The binder covers a mostly helical surface of an HPr domain-containing protein. Nonpolar side chains form a patch there, bordered by histidines, an arginine and short stretches of loop.

Target sequence: MTETCVCRETVSNEAGLHARPCHALVSAALEFESGLRVSHGGREVNGKSILELMTLGVVCGGELEFRAEGPDAEALIARVSELVSSGFGEGF

The binder is a helical miniprotein of 68 residues that meets this surface with its first two helices.

Starting binder sequence: SKEEFIRILKMIYNEVKKHGEEESFPSILRMVFKEYTSDERILRKLERALEEGKSAEDIQERVLKIVQ

Backbone model:
Amino acid sequence: MTETCVCRETVSNEAGLHARPCHALVSAALEFESGLRVSHGGREVNGKSILELMTLGVVCGGELEFRAEGPDAEALIARVSELVSSGFGEGF
Amino acid sequence: SKEEFIRILKMIYNEVKKHGEEESFPSILRMVFKEYTSDERILRKLERALEEGKSAEDIQERVLKIVQ
Repeated sequence: MTETCVCRETVSNEAGLHARPCHALVSAALEFESGLRVSHGGREVNGKSILELMTLGVVCGGELEFRAEGPDAEALIARVSELVSSGFGEGF
Repeated sequence: SKEEFIRILKMIYNEVKKHGEEESFPSILRMVFKEYTSDERILRKLERALEEGKSAEDIQERVLKIVQ
């Protein structure tokens, strides 16, 4: 059984989606069984690959679309949505 | 690719230095290493570089020597 969950978030931390946020995203995503796709600017990458995430070049104000598919897709989406909306621990 | 790995390695180094996040450098690199290669001998050398490096700069130099 497979469910697809989607959400959109705006990057609010000043430095954007640089190395530390990418590491945080991948670290969180790896705790889940579901696959994760991350889209920006017409490009879609594997959300469990730090090398691919680093290629997106998302700056502050950029929009991300997360697409999760699998048995825990809803929980995965909630987790990554929280990471982005909280500014990856940087945005306060 | 080797060229892509080196480019990302240098980008990560510059970012952690710029933002004062050098303490995160080893954990970030360890994740990158696993995507770069599955060769356990190379991974062991890379892990030793993380353990023996005295600074982000020293770690970077050691890693570059291994992959070049």

All structures and binding effects described here are predicted by computation rather than measured in a laboratory. Each mutant is made from, and compared with, the parent sequence, meaning the best design so far. Only an improvement replaces the parent. Target residues are always labelled as such, and all others belong to the binder.

## Mutant 1: Glu15 and Glu35

Swapping Glu15 to Lys and Glu35 to Ala is predicted to worsen binding. In the parent, Glu15 on the first helix touches target His18 and hydrogen-bonds to the backbone of target Ala19. Glu35, on the second, hydrogen-bonds to target Ser49 and the backbone of target Ile50 and Leu51. Neither new side chain can accept such bonds, a plausible cause, though the mutant cannot be placed reliably on the target.

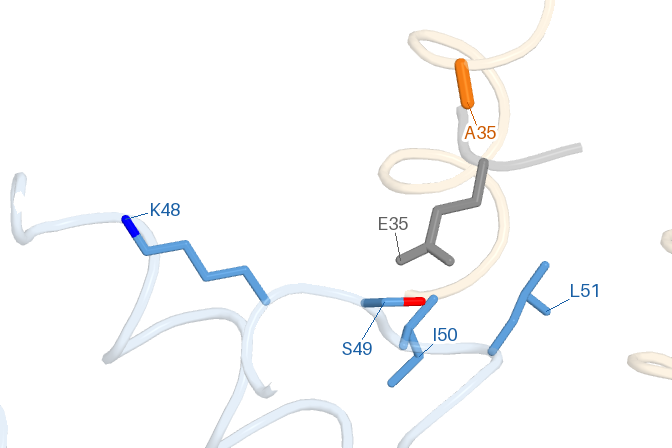
Glu35 to Ala, with the old side chain gray, the new one orange, and target Lys48, Ser49, Ile50 and Leu51 blue. In every panel, a dashed line is a polar contact in that particular model; only those that persist from model to model count as bonds in the text.

## Mutant 2: Glu15 and His19

With Glu15 to Phe and His19 to Thr, predicted binding is about the same. Phe15 gives up the backbone hydrogen bond but lies against target His18, Ala19 and Met54. Thr19 loses the histidine's contacts with target Ala15 and His18, and some packing by Ile12 and Val32 also goes. The added nonpolar contact may offset these losses.

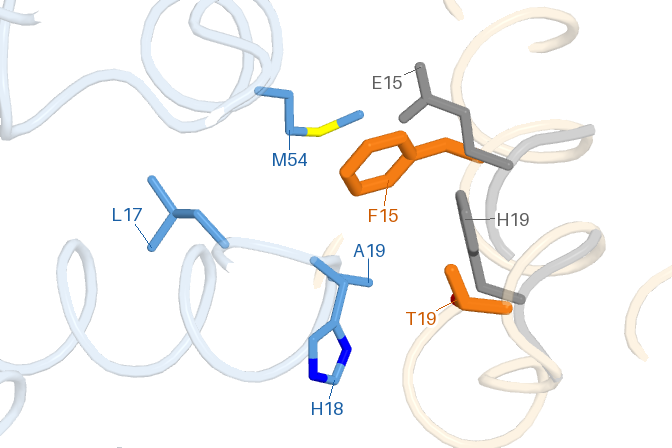
Glu15 to Phe and His19 to Thr near target His18, Ala19 and Met54, with the old binder laid onto the new pose.

## Mutant 3: Ile12 and Glu35

The mutant combining Ile12 to Trp with Glu35 to Leu is predicted to bind worse. Its position on the target is uncertain. Tryptophan may be too bulky where Ile12 meets target Ala19, and leucine cannot supply the hydrogen bonds of Glu35, so either swap could be responsible.

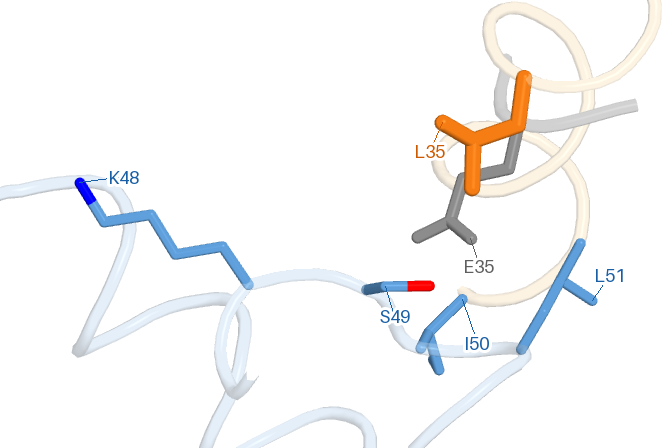
Glu35 to Leu beside target Ser49, Ile50 and Leu51.

## Mutant 4: Glu21 and Glu35

Changing Glu21 to Trp and Glu35 to His makes predicted binding worse. In the parent, Glu21 on the second helix forms a salt bridge with target Arg20. Tryptophan has no charge to sustain it, and histidine probably substitutes poorly for the carboxylate beside target Ser49. No dependable model of the complex is available to check either idea.

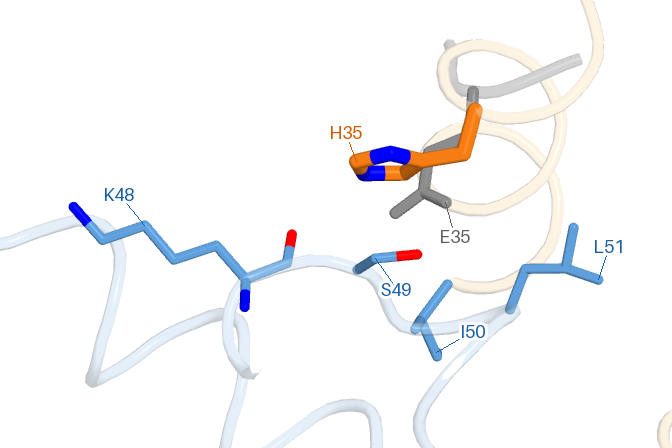
Glu35 to His beside target Ser49, Ile50 and Leu51.

## Mutant 5: Ile28

Ile28 to Leu, on its own, is predicted to weaken binding. Ile28 projects from the second helix onto target Ala19 and His23, whereas the leucine mutant finds no well-defined placement. The two side chains match in size but branch differently, which suggests that shape matters here.

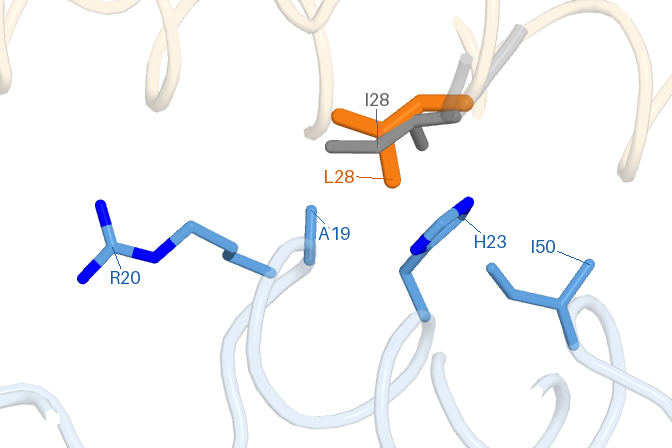
Ile28 to Leu among target Ala19, Arg20, His23 and Ile50.

## Mutant 6: Glu15

Shortening Glu15 to Asp gives better predicted binding. Aspartate keeps the hydrogen bond to the backbone of target Ala19 and the contact with target His18, and now also rests against that alanine. The snugger fit may explain the gain, even though Glu35 loses its bond to the backbone of target Leu51. Asp15 enters the parent sequence.

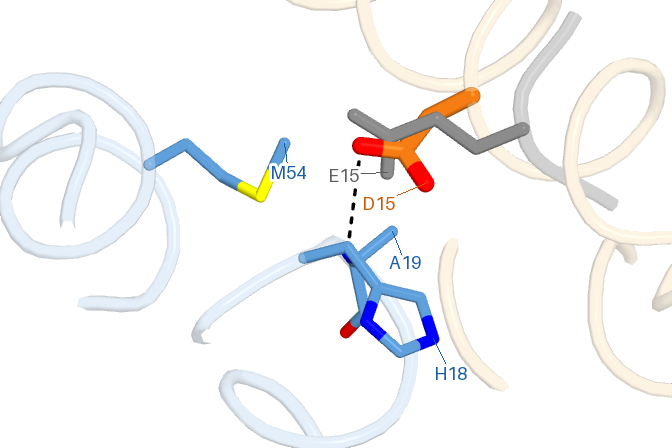
Glu15 to Asp near target His18, Ala19 and Met54.

## Mutant 7: Asp15 and Tyr36

With Asp15 to Met and Tyr36 to Leu, the design is predicted to bind far better. Met15 forfeits the backbone hydrogen bond but reaches target Met54 as well as His18 and Ala19. Leu36 settles against target Leu51, where tyrosine had no lasting contact, and binder Ser27 now meets target His23. Better coverage of the nonpolar patch is a likely reason, although the credit cannot be divided. Both swaps are carried forward.

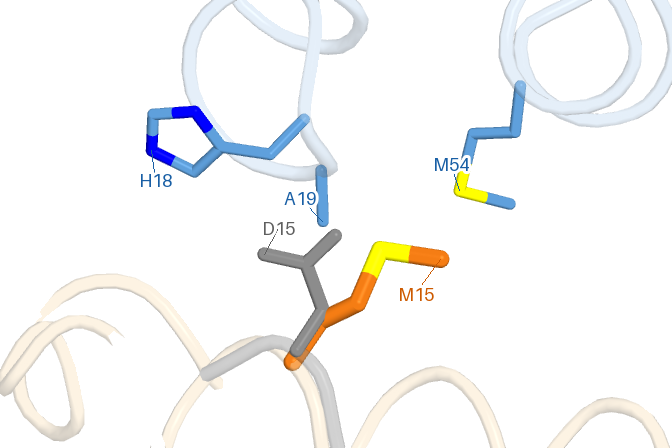
Asp15 to Met near target His18, Ala19 and Met54.

## Mutant 8: Ile8

Predicted binding is worse after swapping Ile8 to Tyr. On the first helix, Ile8 touches target Leu51. Tyrosine keeps that contact and adds target Met54, while Val32 picks up target Ile50. These added contacts do not explain the decline.

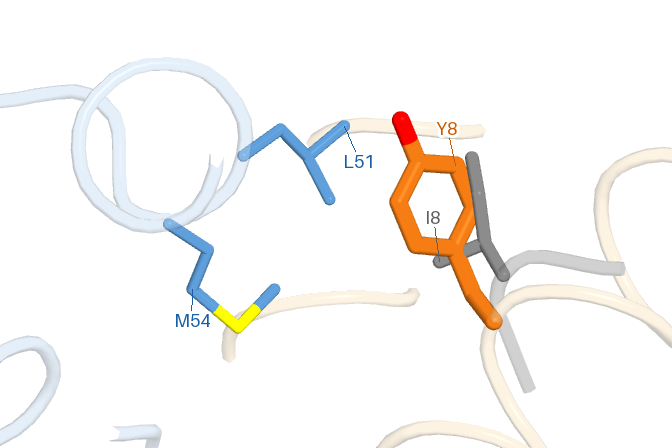
Ile8 to Tyr beside target Leu51 and Met54.

## Mutant 9: Glu21 and Val32

Glu21 to Leu together with Val32 to Trp yields a design predicted to bind far worse. Leucine can make neither the parent's salt bridge to target Arg20 nor its hydrogen bond to target His18. Tryptophan may also crowd the spot where the small Val32 meets target Leu51. With no trustworthy bound structure, both explanations remain open.

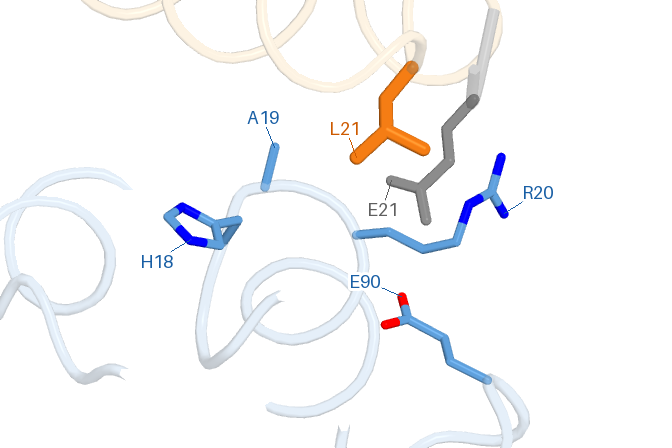
Glu21 to Leu near target His18, Arg20 and Glu90.

## Mutant 10: Met15 and Glu21

Swapping Met15 to Asp and Glu21 to Asp is predicted to improve binding. Asp15 trades contact with target His18 and Met54 for the hydrogen bond to the backbone of target Ala19. Asp21 keeps the salt bridge to target Arg20, still near the like charge of target Glu90, but lets go of target His18, which now hydrogen-bonds to binder His19.

This rearranged polar network seems to outweigh the lost packing, including that of His19 on target Ala15 and binder Ser27 on target His23. The parent sequence now carries Asp15, Asp21 and Leu36.

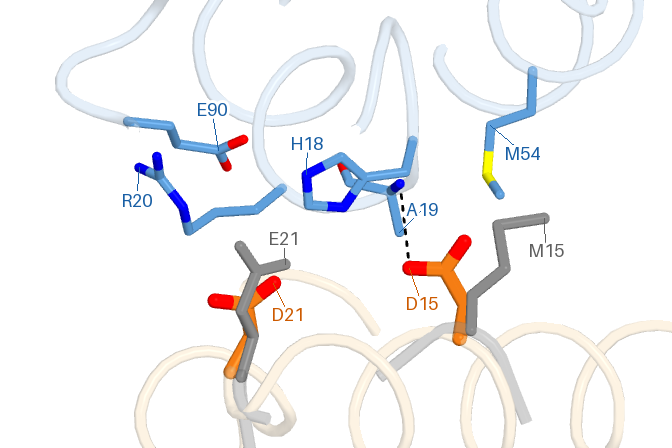
Glu21 to Asp and Met15 to Asp among target His18, Ala19, Arg20, Met54 and Glu90.

## Mutant 11: Ser24

Ser24 to Gln leaves predicted binding essentially unchanged. Serine only grazes target Arg20, while the longer glutamine lies against it. The extra contact apparently adds little, and the parent keeps serine.

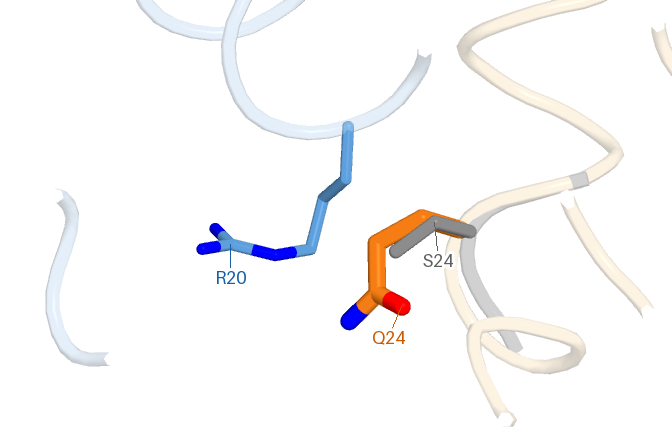
Ser24 to Gln beside target Arg20.

## Mutant 12: Asp15 and Glu35

The pairing of Asp15 to Leu with Glu35 to Asp is predicted to bind far worse. No reliable bound arrangement emerges. Leucine cannot hydrogen-bond to the backbone of target Ala19, but earlier mutants with Phe15 or Met15 manage without that bond. Suspicion therefore falls on Asp35, which keeps the charge but may be too short to reach target Ser49 and the adjoining backbone.

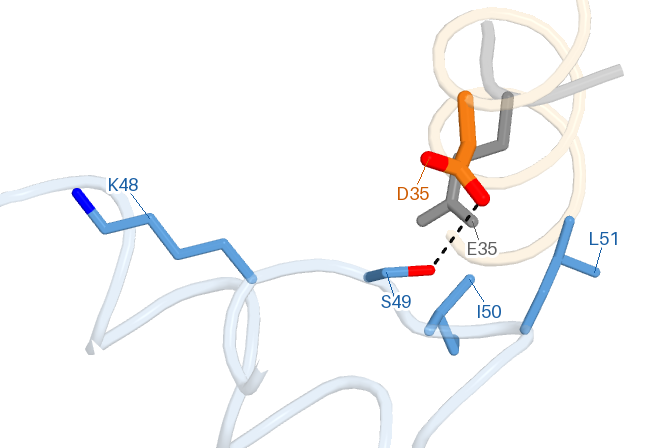
Glu35 to Asp beside target Ser49, Ile50 and Leu51.

## Mutant 13: Asp15 and Leu36

After Asp15 to Met and Leu36 to Phe, predicted binding is far worse. Met15 touches target His18 and Ala19 without the backbone hydrogen bond, and His19 loses its bond to target His18. Phe36 fails to keep leucine's contact with target Leu51. Since Met15 is part of an earlier improvement and Tyr36 also makes no stable contact, a poorly fitting ring is a plausible contributor.

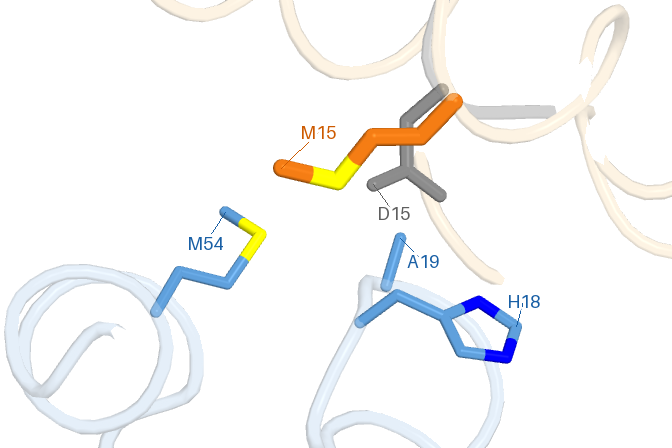
Asp15 to Met near target His18, Ala19 and Met54.

## Mutant 14: His19

The single swap His19 to Ser is predicted to weaken binding greatly. From the first helix, histidine both leans on target His18 and hydrogen-bonds to it, while serine seems too short for either. Thr19 is tolerated in mutant 2, but there it comes with Phe15, in a parent lacking this hydrogen bond.

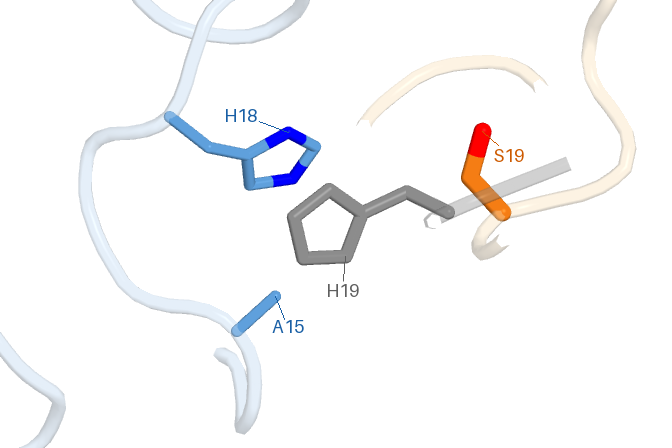
His19 to Ser near target Ala15 and His18.

## Mutant 15: Ser27 and Arg41

Changing binder Ser27 to Glu and Arg41 to Glu makes little difference to predicted binding. A backbone hydrogen bond between binder Ser27 and target His23 gives way to a glancing contact. Position 41, on the third helix, makes no persistent contact with either charge.

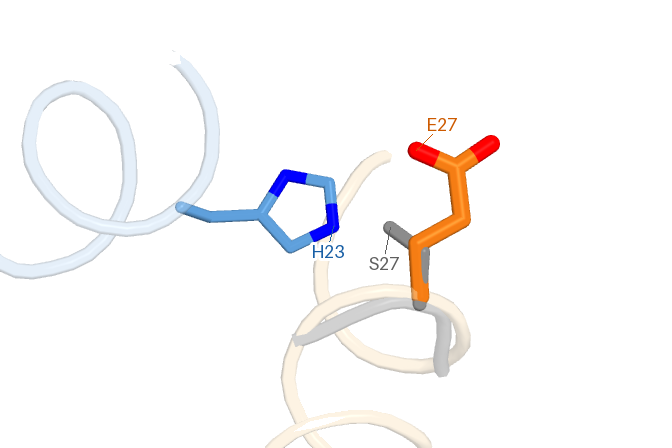
Binder Ser27 to Glu beside target His23.

## Mutant 16: Ser27

With binder Ser27 to Glu alone, the design is predicted to bind about as well as its parent. Glutamate rests against target His23 in place of the hydrogen bond, suggesting that this bond is dispensable.

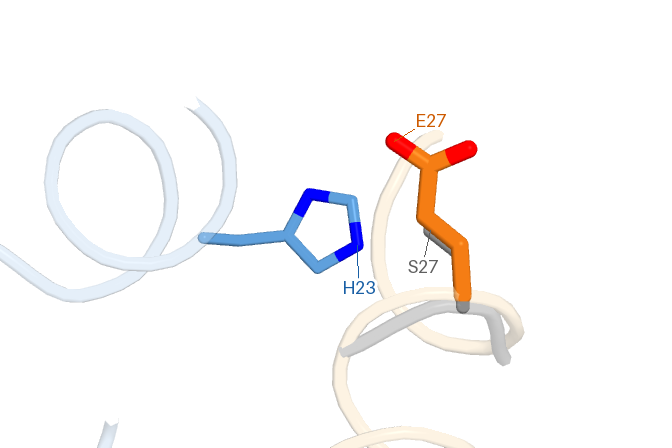
Binder Ser27 to Glu next to target His23.

## Mutant 17: Asp21

Asp21 to Leu makes predicted binding far worse. Leucine is similar in size but cannot form the salt bridge to target Arg20, and the mutant has no convincing placement. As a lone swap, it points to the carboxylate's value here despite the nearby target Glu90.

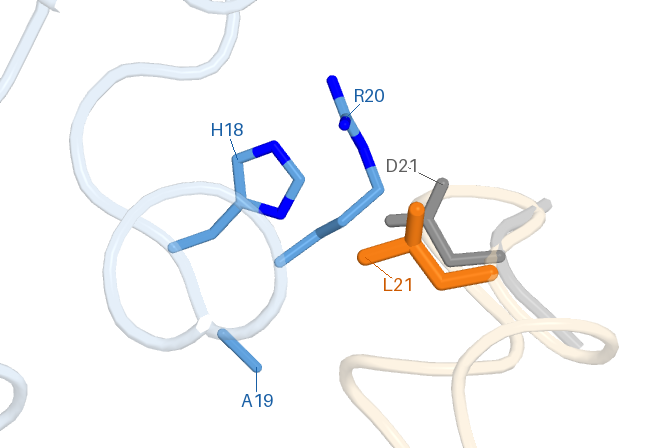
Asp21 to Leu near target His18, Ala19 and Arg20, with the mutant laid onto the earlier design's pose.

## Mutant 18: Asp21 and Ser27

The mutant with Asp21 to Asn and binder Ser27 to Asn is predicted to bind far worse. It sits differently on the target: Asn21 leaves target Arg20 and only brushes target Leu51, while Asn27 loses touch with target His23. Because position 27 tolerates glutamate, the missing charge at 21 is the likelier cause.

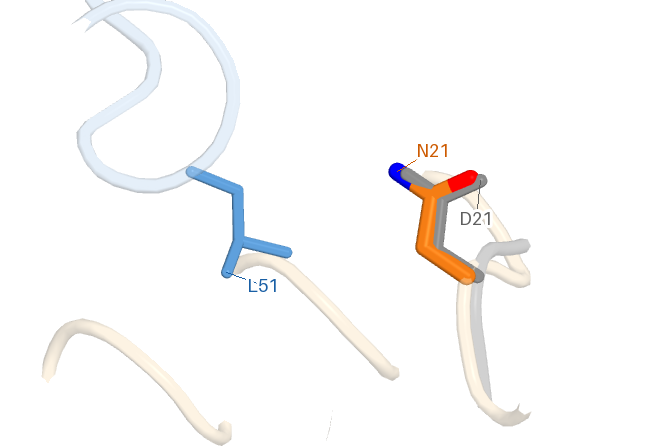
Asp21 to Asn and target Leu51, with the old binder laid onto the new pose.

## Mutant 19: Ser27

Swapping binder Ser27 to Asp leaves predicted binding about level. Aspartate merely skims target His23, and losing the backbone hydrogen bond again appears to cost little.

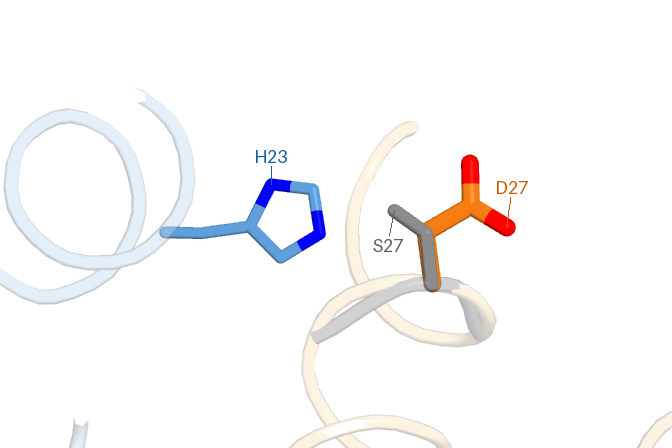
Binder Ser27 to Asp beside target His23.

## What the target wants

The best design is mutant 10, predicted to bind far better than the start. Its net swaps are Glu15 to Asp, Glu21 to Asp and Tyr36 to Leu, and its interface is modelled with confidence.

Final binder sequence: SKEEFIRILKMIYNDVKKHGDEESFPSILRMVFKELTSDERILRKLERALEEGKSAEDIQERVLKIVQ

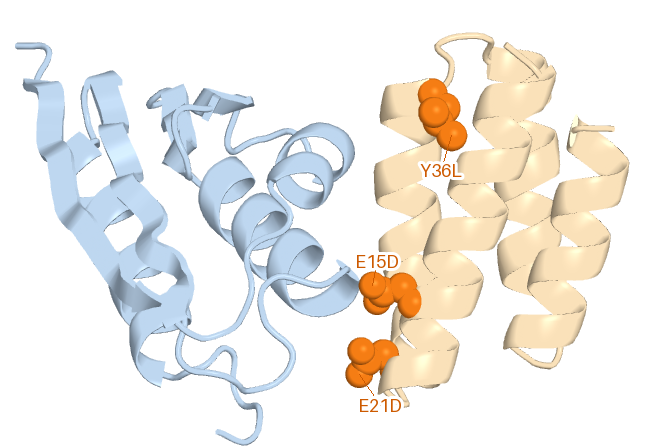
The final complex, with the target pale blue, the binder pale orange, and side chains that differ from the start as orange spheres.

The predictions favor precisely placed polar groups around a nonpolar center. Position 21 calls for an acid facing target Arg20. Aspartate there does best in combination with Asp15, which bonds to the backbone of target Ala19, and His19, which engages target His18. Glutamate appears to suit position 35, beside target Ser49: every replacement fares worse, although each comes with a second swap.

In the center, the predictions favor aliphatic side chains of moderate size. Ile8, Val32 and Leu36 gather around target Leu51, Ile12 meets target Met54, and Ile28 fits against target Ala19 and His23. Met31, never varied, covers target His23, Val26, Ser27 and Ile50. Binder positions 24, 27 and 41 tolerate the polar swaps tried.

The same predictions argue against neutralizing position 21, trimming His19, altering the branching of Ile28, or placing aromatic rings at position 8 and, less certainly, at 12, 32 and 36. On this surface, fit and chemical match appear to count for more than added contact.